The target is the LytR/CpsA/Psr regulator C-terminal domain-containing protein from Carbonactinospora thermoautotrophica.

Target sequence: MSPRNTWGRRHQVTSLVTGGLLVLAACSGGSGSGTAACPAPRPASGDELARLPRGLDLTPVGTVTAVDVPQPGYLAVTVDAKGELPRLTAALSRALERAGYTIAGTEDGGVGADVFFTRGELTAGAAKLTPSKCPGRATITVTLSGPGSSPAP

Starting minibinder sequence: QEPEDEFDEDVIEELIRLVRRFLRNGDGSLDELREAFPRFRGGPGFRRVARRLVSELASAPPEDRRRVARQLLAILNLALIEAAFAMRERAAQ

The two are predicted to dock like this:
């Protein structure tokens, strides 16, 4: 039995509910037009992007569409990316390593992937990569906690 | 939705205390950590990475043990924060 990550379900459901009535209409029209109906991702604002830790450049991975701080010391980043999960997992790992994080582990469950990373004993993060409803795209959610979760020096 | 996928903050806090004791004292809490770890709950990714780190800590050469323990501590602290956040989201629904 392969249980799903409840954290990932909460994030994905929240994002999709924003357009609920429109989604119902699109669902009936479905499968044949999916790629034509997938608009380009909307980039996060400059103010949101300024919340990212110094040195963390996610542009090689995809488009950062949101950067939230749900509470002090806890950062949540959403990325919309093109590619298959193994390639995106590798690209994300490289971006994290370039930013000074150490990869603690990766998991590929076939229908999703996780990347866990740390910096020192106080900073840790997790990324969950899931296929988008749009073919060839994935949604990546990155959470990060500890002193390295803010842009402050 | 599996019960083992929901974080248990009390277990996470216990594991954090055991890892911190290991970092202070060197070795005495490794058996306690290994005995307590099967109670760890969380998403499958968290369970797998934490299991791998506990296993690595048990088998690591002495020069690596502090590094592995610090990684485990950081992951457990993240799990604790995500547990608190998940509880707030459930209360909001």
């Amino acid at each position: 039995m392969s249980p799903r990550n409840t954290w990932g379900r909460r994030h994905q459901v929240t994002s999709l509910v924003t357009g609920g009535l429109l989604v119902l209409a699109a669902c009936s029209g479905g499968s044949g037009s999916g790629t034509a109906a997938c608009p380009a991702p909307r980039p996060a604002s400059g103010d949101e992007l300024a919340r990212l830790p110094r040195g963390l450049d996610l542009t090689p991975v995809g488009t950062v569409t949101a950067v939230d701080v749900p509470q002090p010391g806890y950062l949540a980043v959403t990325v919309d990316a093109k590619g298959e999960l193994p390639r995106l997992t590798a690209a994300l790992s490289r971006a994290l390593e370039r930013a000074g994080y150490t990869i603690a582990g990766t998991e590929d469950g076939g229908v999703g992937a996780d990347v866990f990373f740390t910096r020192g004993e106080l900073t840790a993060g997790a990324a969950k990569l899931t296929p988008s409803k749009c073919p060839g795209r994935a949604t990546i959610t990155v959470t990060l906690s500890g002193p390295g979760s803010s842009p402050a020096p | 939705q599996e019960p083992e996928d929901e974080f248990d903050e009390d277990v996470i806090e216990e594991l954090i205390r055991l890892v911190r004791r290991f970092l202070r004292n060197g070795d005495g809490s490794l058996d306690e950590l290994r005995e307590a770890f099967p109670r760890f709950r969380g998403g499958p990714g968290f369970r797998r990475v934490a299991r791998r780190l506990v296993s690595e800590l048990a088998s690591a050469p002495p020069e690596d043990r502090r590094r592995v323990a610090r990684q485990l501590l950081a992951i457990l602290n993240l799990a604790l924060i995500e547990a608190a956040f998940a509880m707030r989201e459930r209360a909001a629904q």

All structures and binding effects described here were predicted by a model, and none was measured in a laboratory.

The first candidate carried the binder swaps L23->H and R52->I, and predicted binding was greatly reduced. H23, in helix 1, gained a hydrogen bond to target E121, while I52, in helix 3, lost the arginine's faint touch on target A104 and G105. The binder shifted, and its Q71 stopped hydrogen bonding to target T118. The new bond apparently could not make up for the disturbance.

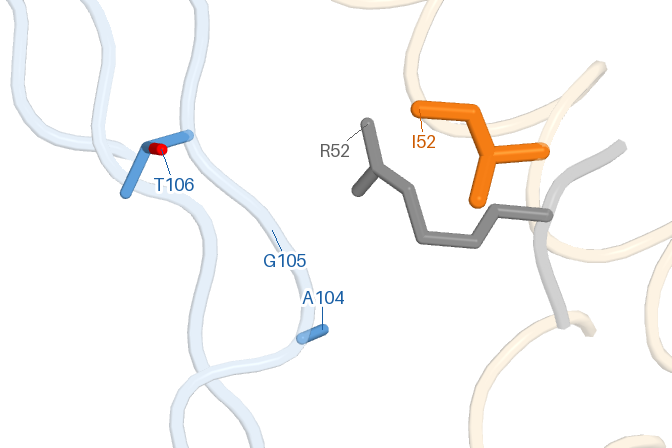
R52->I near target A104, G105 and T106, with the old side chain in gray, the new one in orange and target residues in blue. Only one of the repeated predictions is pictured each time, with dashes for its possible hydrogen bonds; some don't hold up in repeat predictions, and the text doesn't count them.

Q71->W and A74->K, both in helix 4, came out far behind in the prediction. Binder Q71 had hydrogen bonded to target T118, and A74 had rested against target E121. The tryptophan spread over target W7, T118 and E121, among others, and the lysine bonded to the backbone of target L122, but in a different pose. The original fit may have had no room for such large side chains.

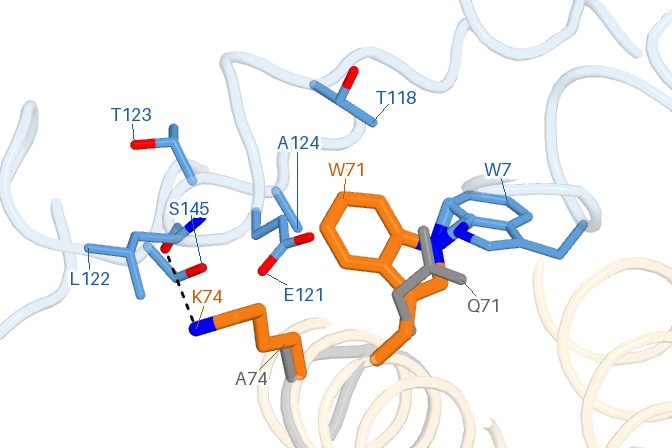
Q71->W and A74->K near target W7, T118, E121 and L122, with the old binder laid onto the new pose.

With R88->Y and E89->K, predicted binding was essentially unchanged. Position 88, near the end of helix 4, made no lasting contact either way, and K89 gave up the glutamate's contact with target R10, which suggests that contact mattered little. The parent sequence was kept.

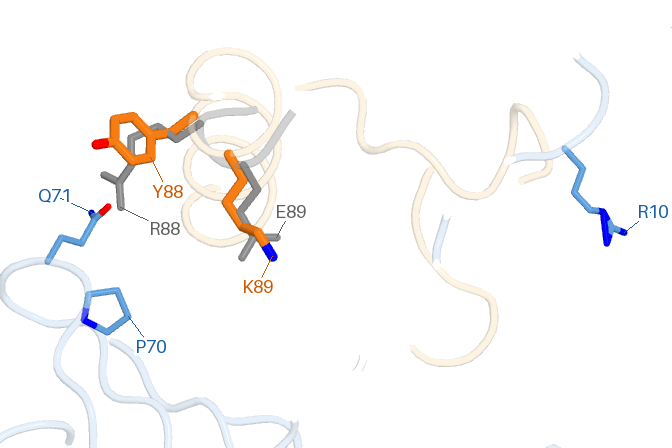
R88->Y and E89->K near target R10, P70 and Q71.

Next came E2->G, F46->Y, R47->K and R52->E, whose predicted effect was negative. In helix 3, Y46 lay against target F116 as the phenylalanine had, while positions 2 and 47 stayed out of contact. E52 lost the light touch on target A104 and G105, and its negative charge may have suited the nearby target E107 poorly. The binder moved, and its F85 left target Y74.

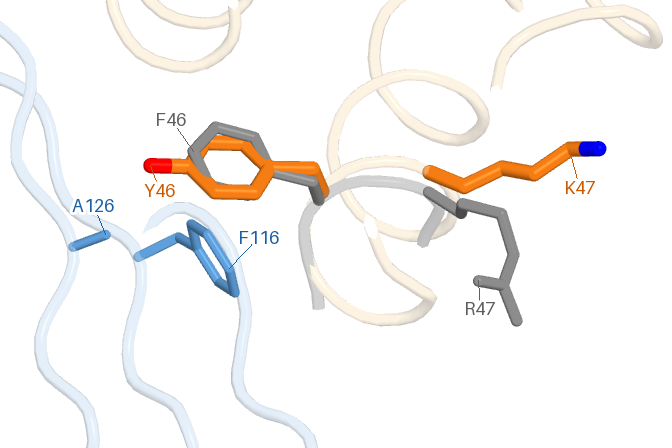
F46->Y and R47->K near target F116 and A126, with the old binder laid onto the new pose.

The combination of L23->Q, V49->G, I81->M and R88->K was predicted to be very harmful. Binder V49 had nestled against target A104 and F116, whereas glycine only grazed target E107 and F116. M81 kept target Y74 and added target Q71, K88 brushed the target, and Q23 stayed clear. Glycine removes a hydrophobic side chain and tends to weaken helices, so it is a plausible cause of the altered pose.

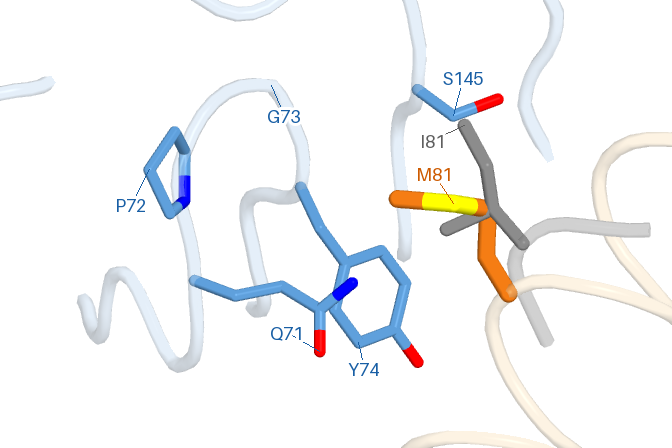
I81->M near target Q71, Y74 and S145.

P44->I, R47->F, N77->H and R88->W were predicted to impair binding severely. Of the old residues, only P44 had even brushed the target, at E107, and none of the new ones held a contact. The binder slid, gaining a salt bridge from R52 to target E107 but losing the bond from its Q71 to target T118. The contacts do not explain the size of the drop.

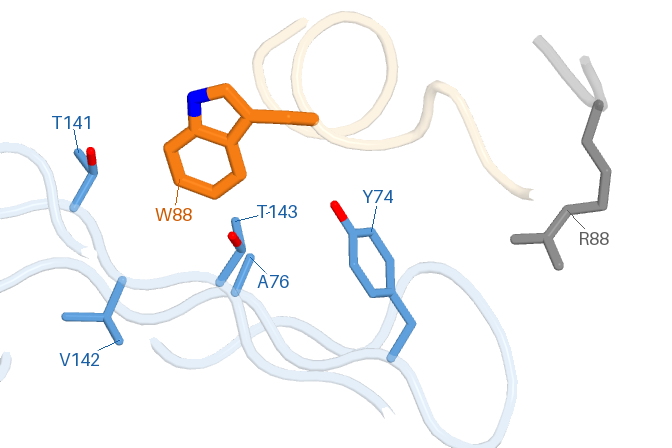
R88->W with target Y74, A76 and T143, and the old binder laid onto the new pose.

A candidate with F46->Y, V49->A, F85->L and E89->L fell far behind in the prediction. Y46 still met target F116, but A49 traded target A104 for E107, L85 kept target Y74 without P70, and L89 let go of target R10. As the pose moved, binder R52 gained a salt bridge to target E107 while R48 lost its own, and the hydrogen bonds to target T118 and T143 broke. The smaller side chains may have loosened the fit.

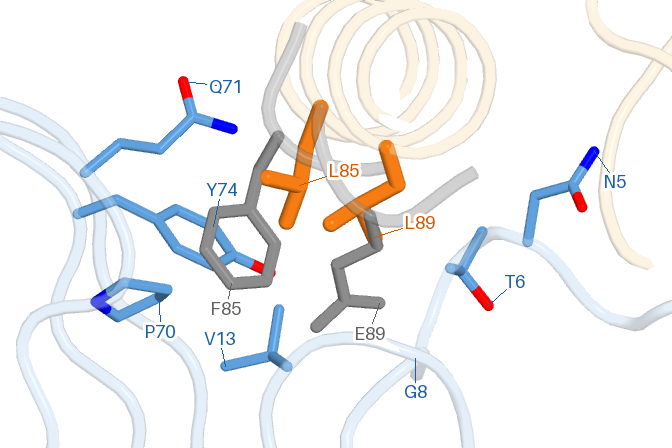
F85->L and E89->L near target P70, Q71 and Y74.

For D5->V, L73->K, I75->V and L78->M, the predicted effect was strongly negative. The model could not place this binder reliably, so its new contacts are unknown. Positions 5 and 73 had been out of contact, but I75 had covered target F116 and T118, and L78 had lain over the target strand from A124 to A126. Changing both hydrophobic residues may have spoiled the center of the interface.

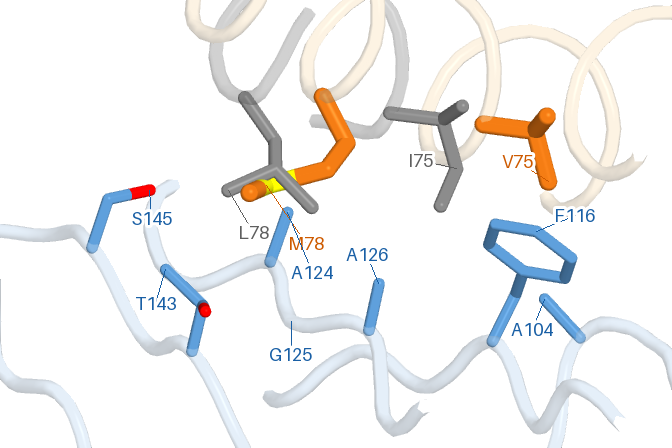
I75->V and L78->M near target F116, A124, G125 and A126.

G43->E and R70->E came out ahead in the prediction. E43, in the loop before helix 3, reached target W7, where glycine had made no contact. E70, in helix 4, still leaned on target E121 but replaced a salt bridge with a close pair of like charges, which would normally repel. Binder F46 also gained target A126 and L73 gained target E121, although V49 left target A104. The added packing may have outweighed the charge penalty. This candidate became the parent sequence.

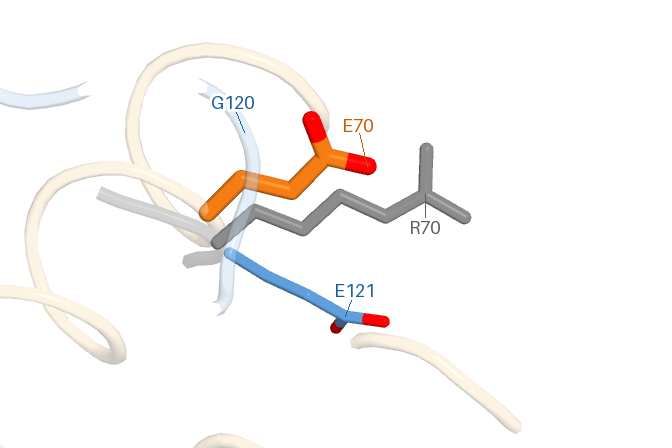
R70->E beside target G120 and E121.

Predicted binding was reduced by R52->K, L73->Y, E82->I and E89->R. In the new parent sequence, R52 hydrogen bonded to the backbone of target A104, and E82 to target Y74 and T143. K52 made no lasting contact, and I82 touched Y74 but had no polar group to bond with. Y73 stayed against target E121, and position 89 remained free. The pose shifted, perhaps because those polar links were gone.

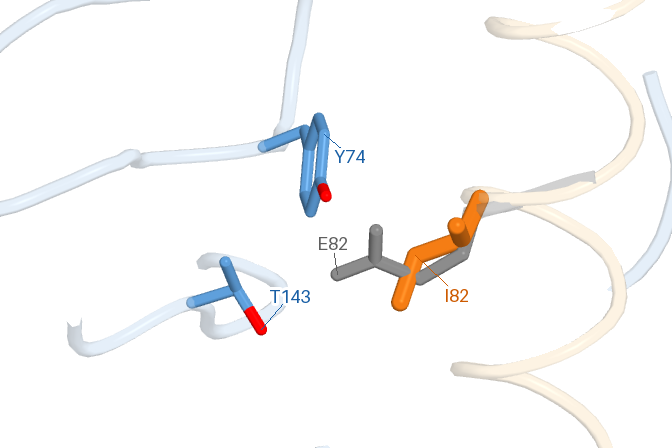
E82->I near target Y74 and T143, with the old binder laid onto the new pose.

Q1->N and A79->G, together with the reversals E43->G and E70->R, had a large negative predicted effect. G43 lost target W7, and R70 touched target E121 without recovering its salt bridge. N1 met target M1, G79 touched nothing, and binder F46 slipped off target A126. The result fits a benefit from the glutamate pair, though a glycine inside helix 4 could also have done damage.

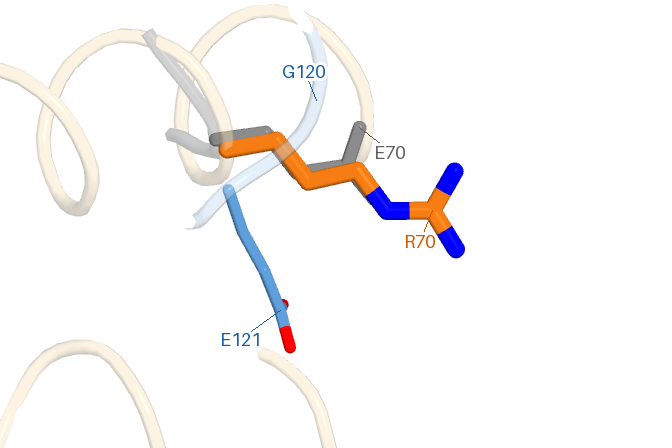
E70->R beside target G120 and E121.

Q1->S, F46->Y, N77->R and F85->V were predicted to improve binding. Y46 preserved the contacts with target F116 and A126, and V85 kept target Y74 while releasing P70. R77 skimmed target E121 and L122, where asparagine had skimmed only E121, and position 1 stayed free. Elsewhere, binder R48 gained a salt bridge to target D114, and E82 settled against target T143. These indirect gains may explain the result, but no single swap can be credited. All four entered the parent sequence.

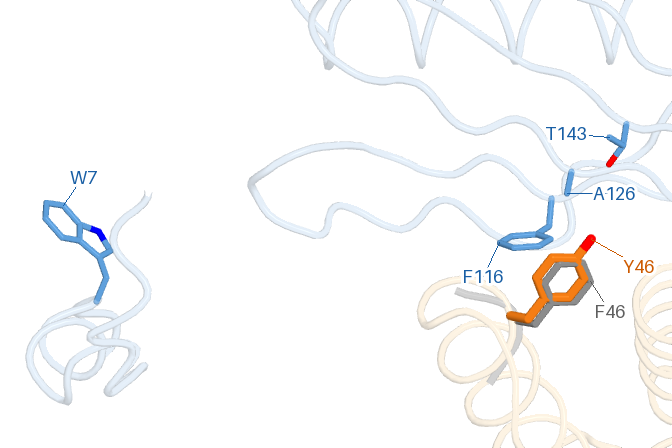
F46->Y near target W7, F116, A126 and T143.

The prediction put A74->V, R77->E, I81->A and E82->P far behind. No reliable pose emerged. In the parent sequence, A74 fitted against target T118 and E121, I81 and E82 against target Y74, and E82 bonded to target T143. Proline cannot make that bond and probably disrupted helix 4, while E77 would have brought another negative charge toward target E121.

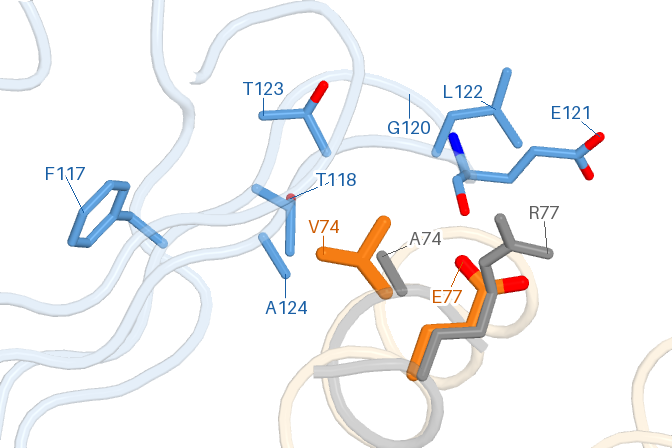
A74->V and R77->E near target T118, E121 and L122, with the variant laid onto the earlier design's pose.

The pair P44->E and L78->F was predicted to be harmful. Position 44 made no lasting contact before or after. F78 kept the leucine's contacts with target Y74 and A124 to A126, and extended to target T143, L144 and S145. However, binder Y46 lost target A126, R48 lost target D114, and binder Q71 lost target T118. The larger ring may have gained ground at its neighbors' expense.

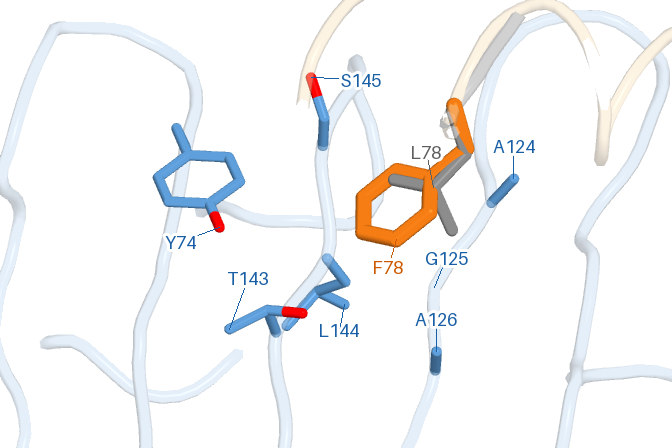
L78->F with P44->E's candidate pose, showing target Y74, A124 to A126 and T143 to S145, and the old binder laid onto it.

When L78->F was paired with R52->K, predicted binding was about the same as for the parent sequence. F78 made the same wider contact, and K52 lost the arginine's links to target A104 and E107. Binder V49 and I75 picked up target A104, and binder Q71 bonded to target T118, possibly offsetting losses at target A126 and D114. Phenylalanine could thus be tolerated, which casts some suspicion on P44->E. Neither swap was kept.

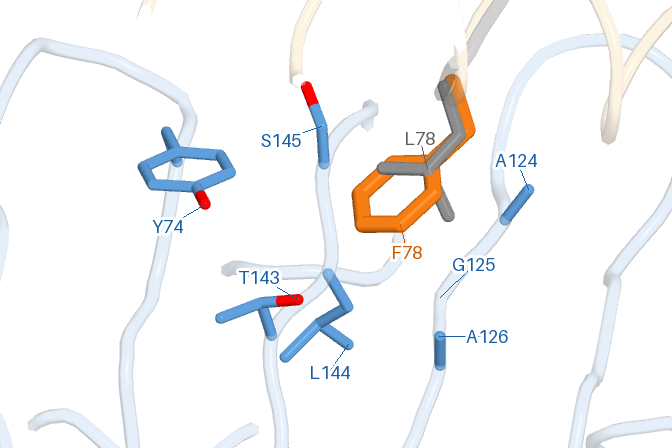
L78->F near target Y74, A124 to A126 and T143 to S145, with the old binder laid onto the new pose.

V49->A, L53->A, R77->K and I81->L sharply reduced predicted binding. A49 still met target F116 and added E107, but A53 lost a faint touch on target A104. K77 only skimmed the surface, and L81 spread from target Y74 to Q71 and T143. Binder Y46, E70 and Q71 each lost a contact. Trimming two hydrophobic side chains from helix 3 may have weakened the support for the interface.

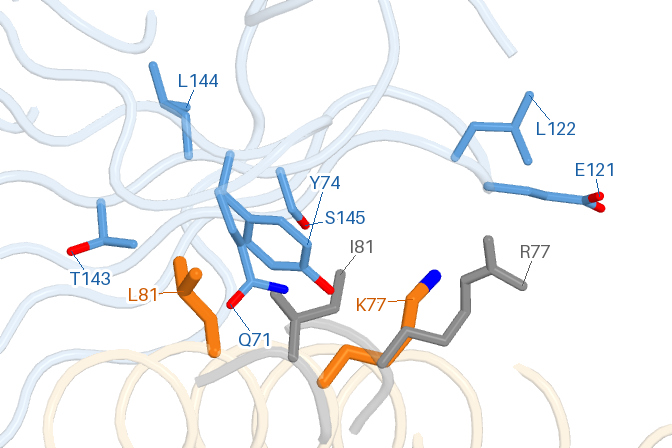
I81->L and R77->K near target Q71, Y74, E121 and T143.

Another set, V49->A, R52->Q, R77->G and E82->R, was predicted to impair binding badly. The model found no dependable placement for it. The swaps shrank the side chain facing target F116, removed the charge paired with target E107, and reversed the charge of the residue bonded to target T143. They also replaced a light contact near target E121 with a flexible glycine, so several causes are plausible.

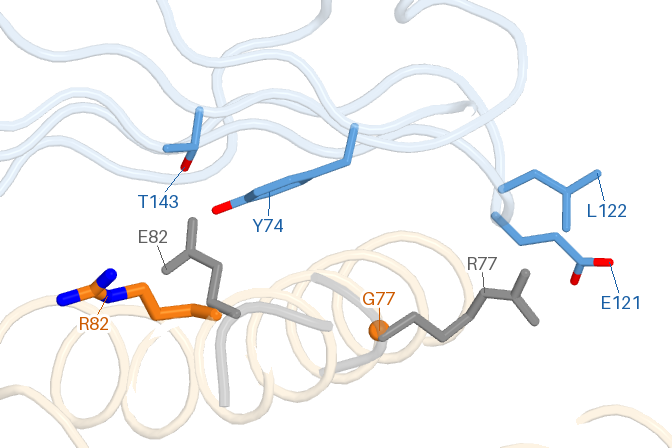
E82->R and R77->G near target Y74, E121, L122 and T143, with the variant laid onto the earlier design's pose.

E56->R with L78->F was predicted to be harmless, with no clear gain. R56, in helix 3, just reached target A104, which the glutamate had not, and F78 again extended to target T143 through S145. Binder Q71 bonded to target T118, but R48 lost its salt bridge to target D114. Once more, wider contact seemed to be a trade, and the parent sequence stayed.

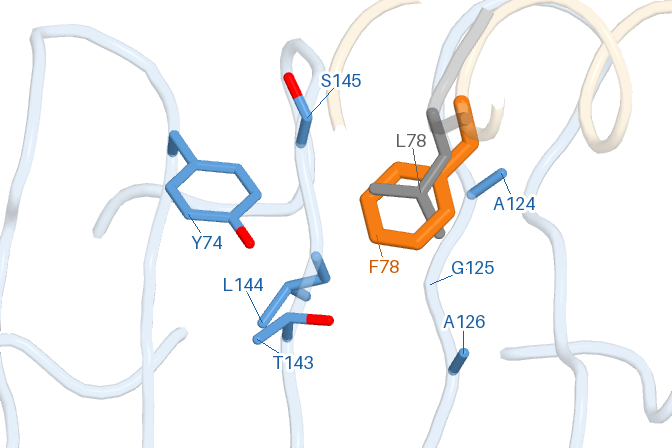
L78->F near target Y74, A124 to A126 and T143 to S145.

The best design overall carried Q1->S, G43->E, F46->Y, R70->E, N77->R and F85->V. It came out far ahead of the start in the prediction, with a confidently modelled interface.

Final sequence: SEPEDEFDEDVIEELIRLVRRFLRNGDGSLDELREAFPRFRGEPGYRRVARRLVSELASAPPEDRRRVAEQLLAILRLALIEAAVAMRERAAQ

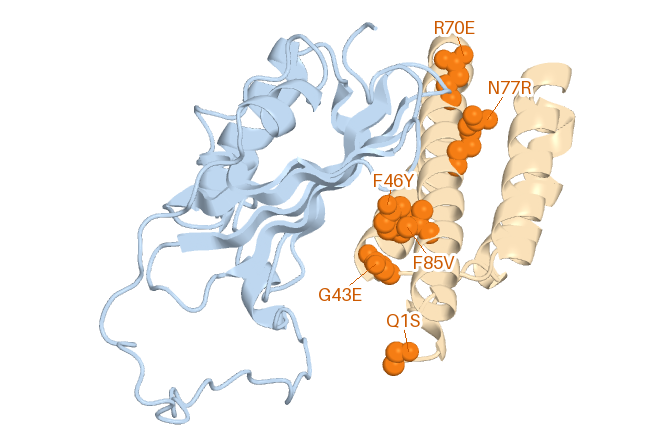
The final complex, with the target in pale blue, the binder in pale orange and the side chains that differ from the start as orange spheres.

The predictions favor a binder that lays helices 3 and 4 across the target's strands, though grouped swaps leave each residue's role an inference. On helix 3, they favor an aromatic residue at 46 against target F116 and A126, with valine at 49 beside it. Arginines at 48 and 52 suit the acidic patch formed by target E107 and D114, although lysine at 52 was tolerated alongside F78.

On helix 4, the predictions favor Q71, a small A74 and I75 around target T118, and leucine at 78 over target A124 to A126, where phenylalanine brought no gain. I81 and V85 supply hydrophobic contact with target Y74, and E82 hydrogen bonds to target T143. The glutamates at 43 and 70 were favored as a pair, so a salt bridge from position 70 to target E121 appears dispensable. R77 was part of the best design despite touching the target only lightly.

The changes to avoid, judging by the candidates that fell behind in the predictions, are shrinking V49, enlarging positions 71 and 74, replacing I81 or E82, and putting glycine or proline into the middle of these helices. Extra contacts at one position did not reliably improve predicted binding, especially when the rest of the binder moved.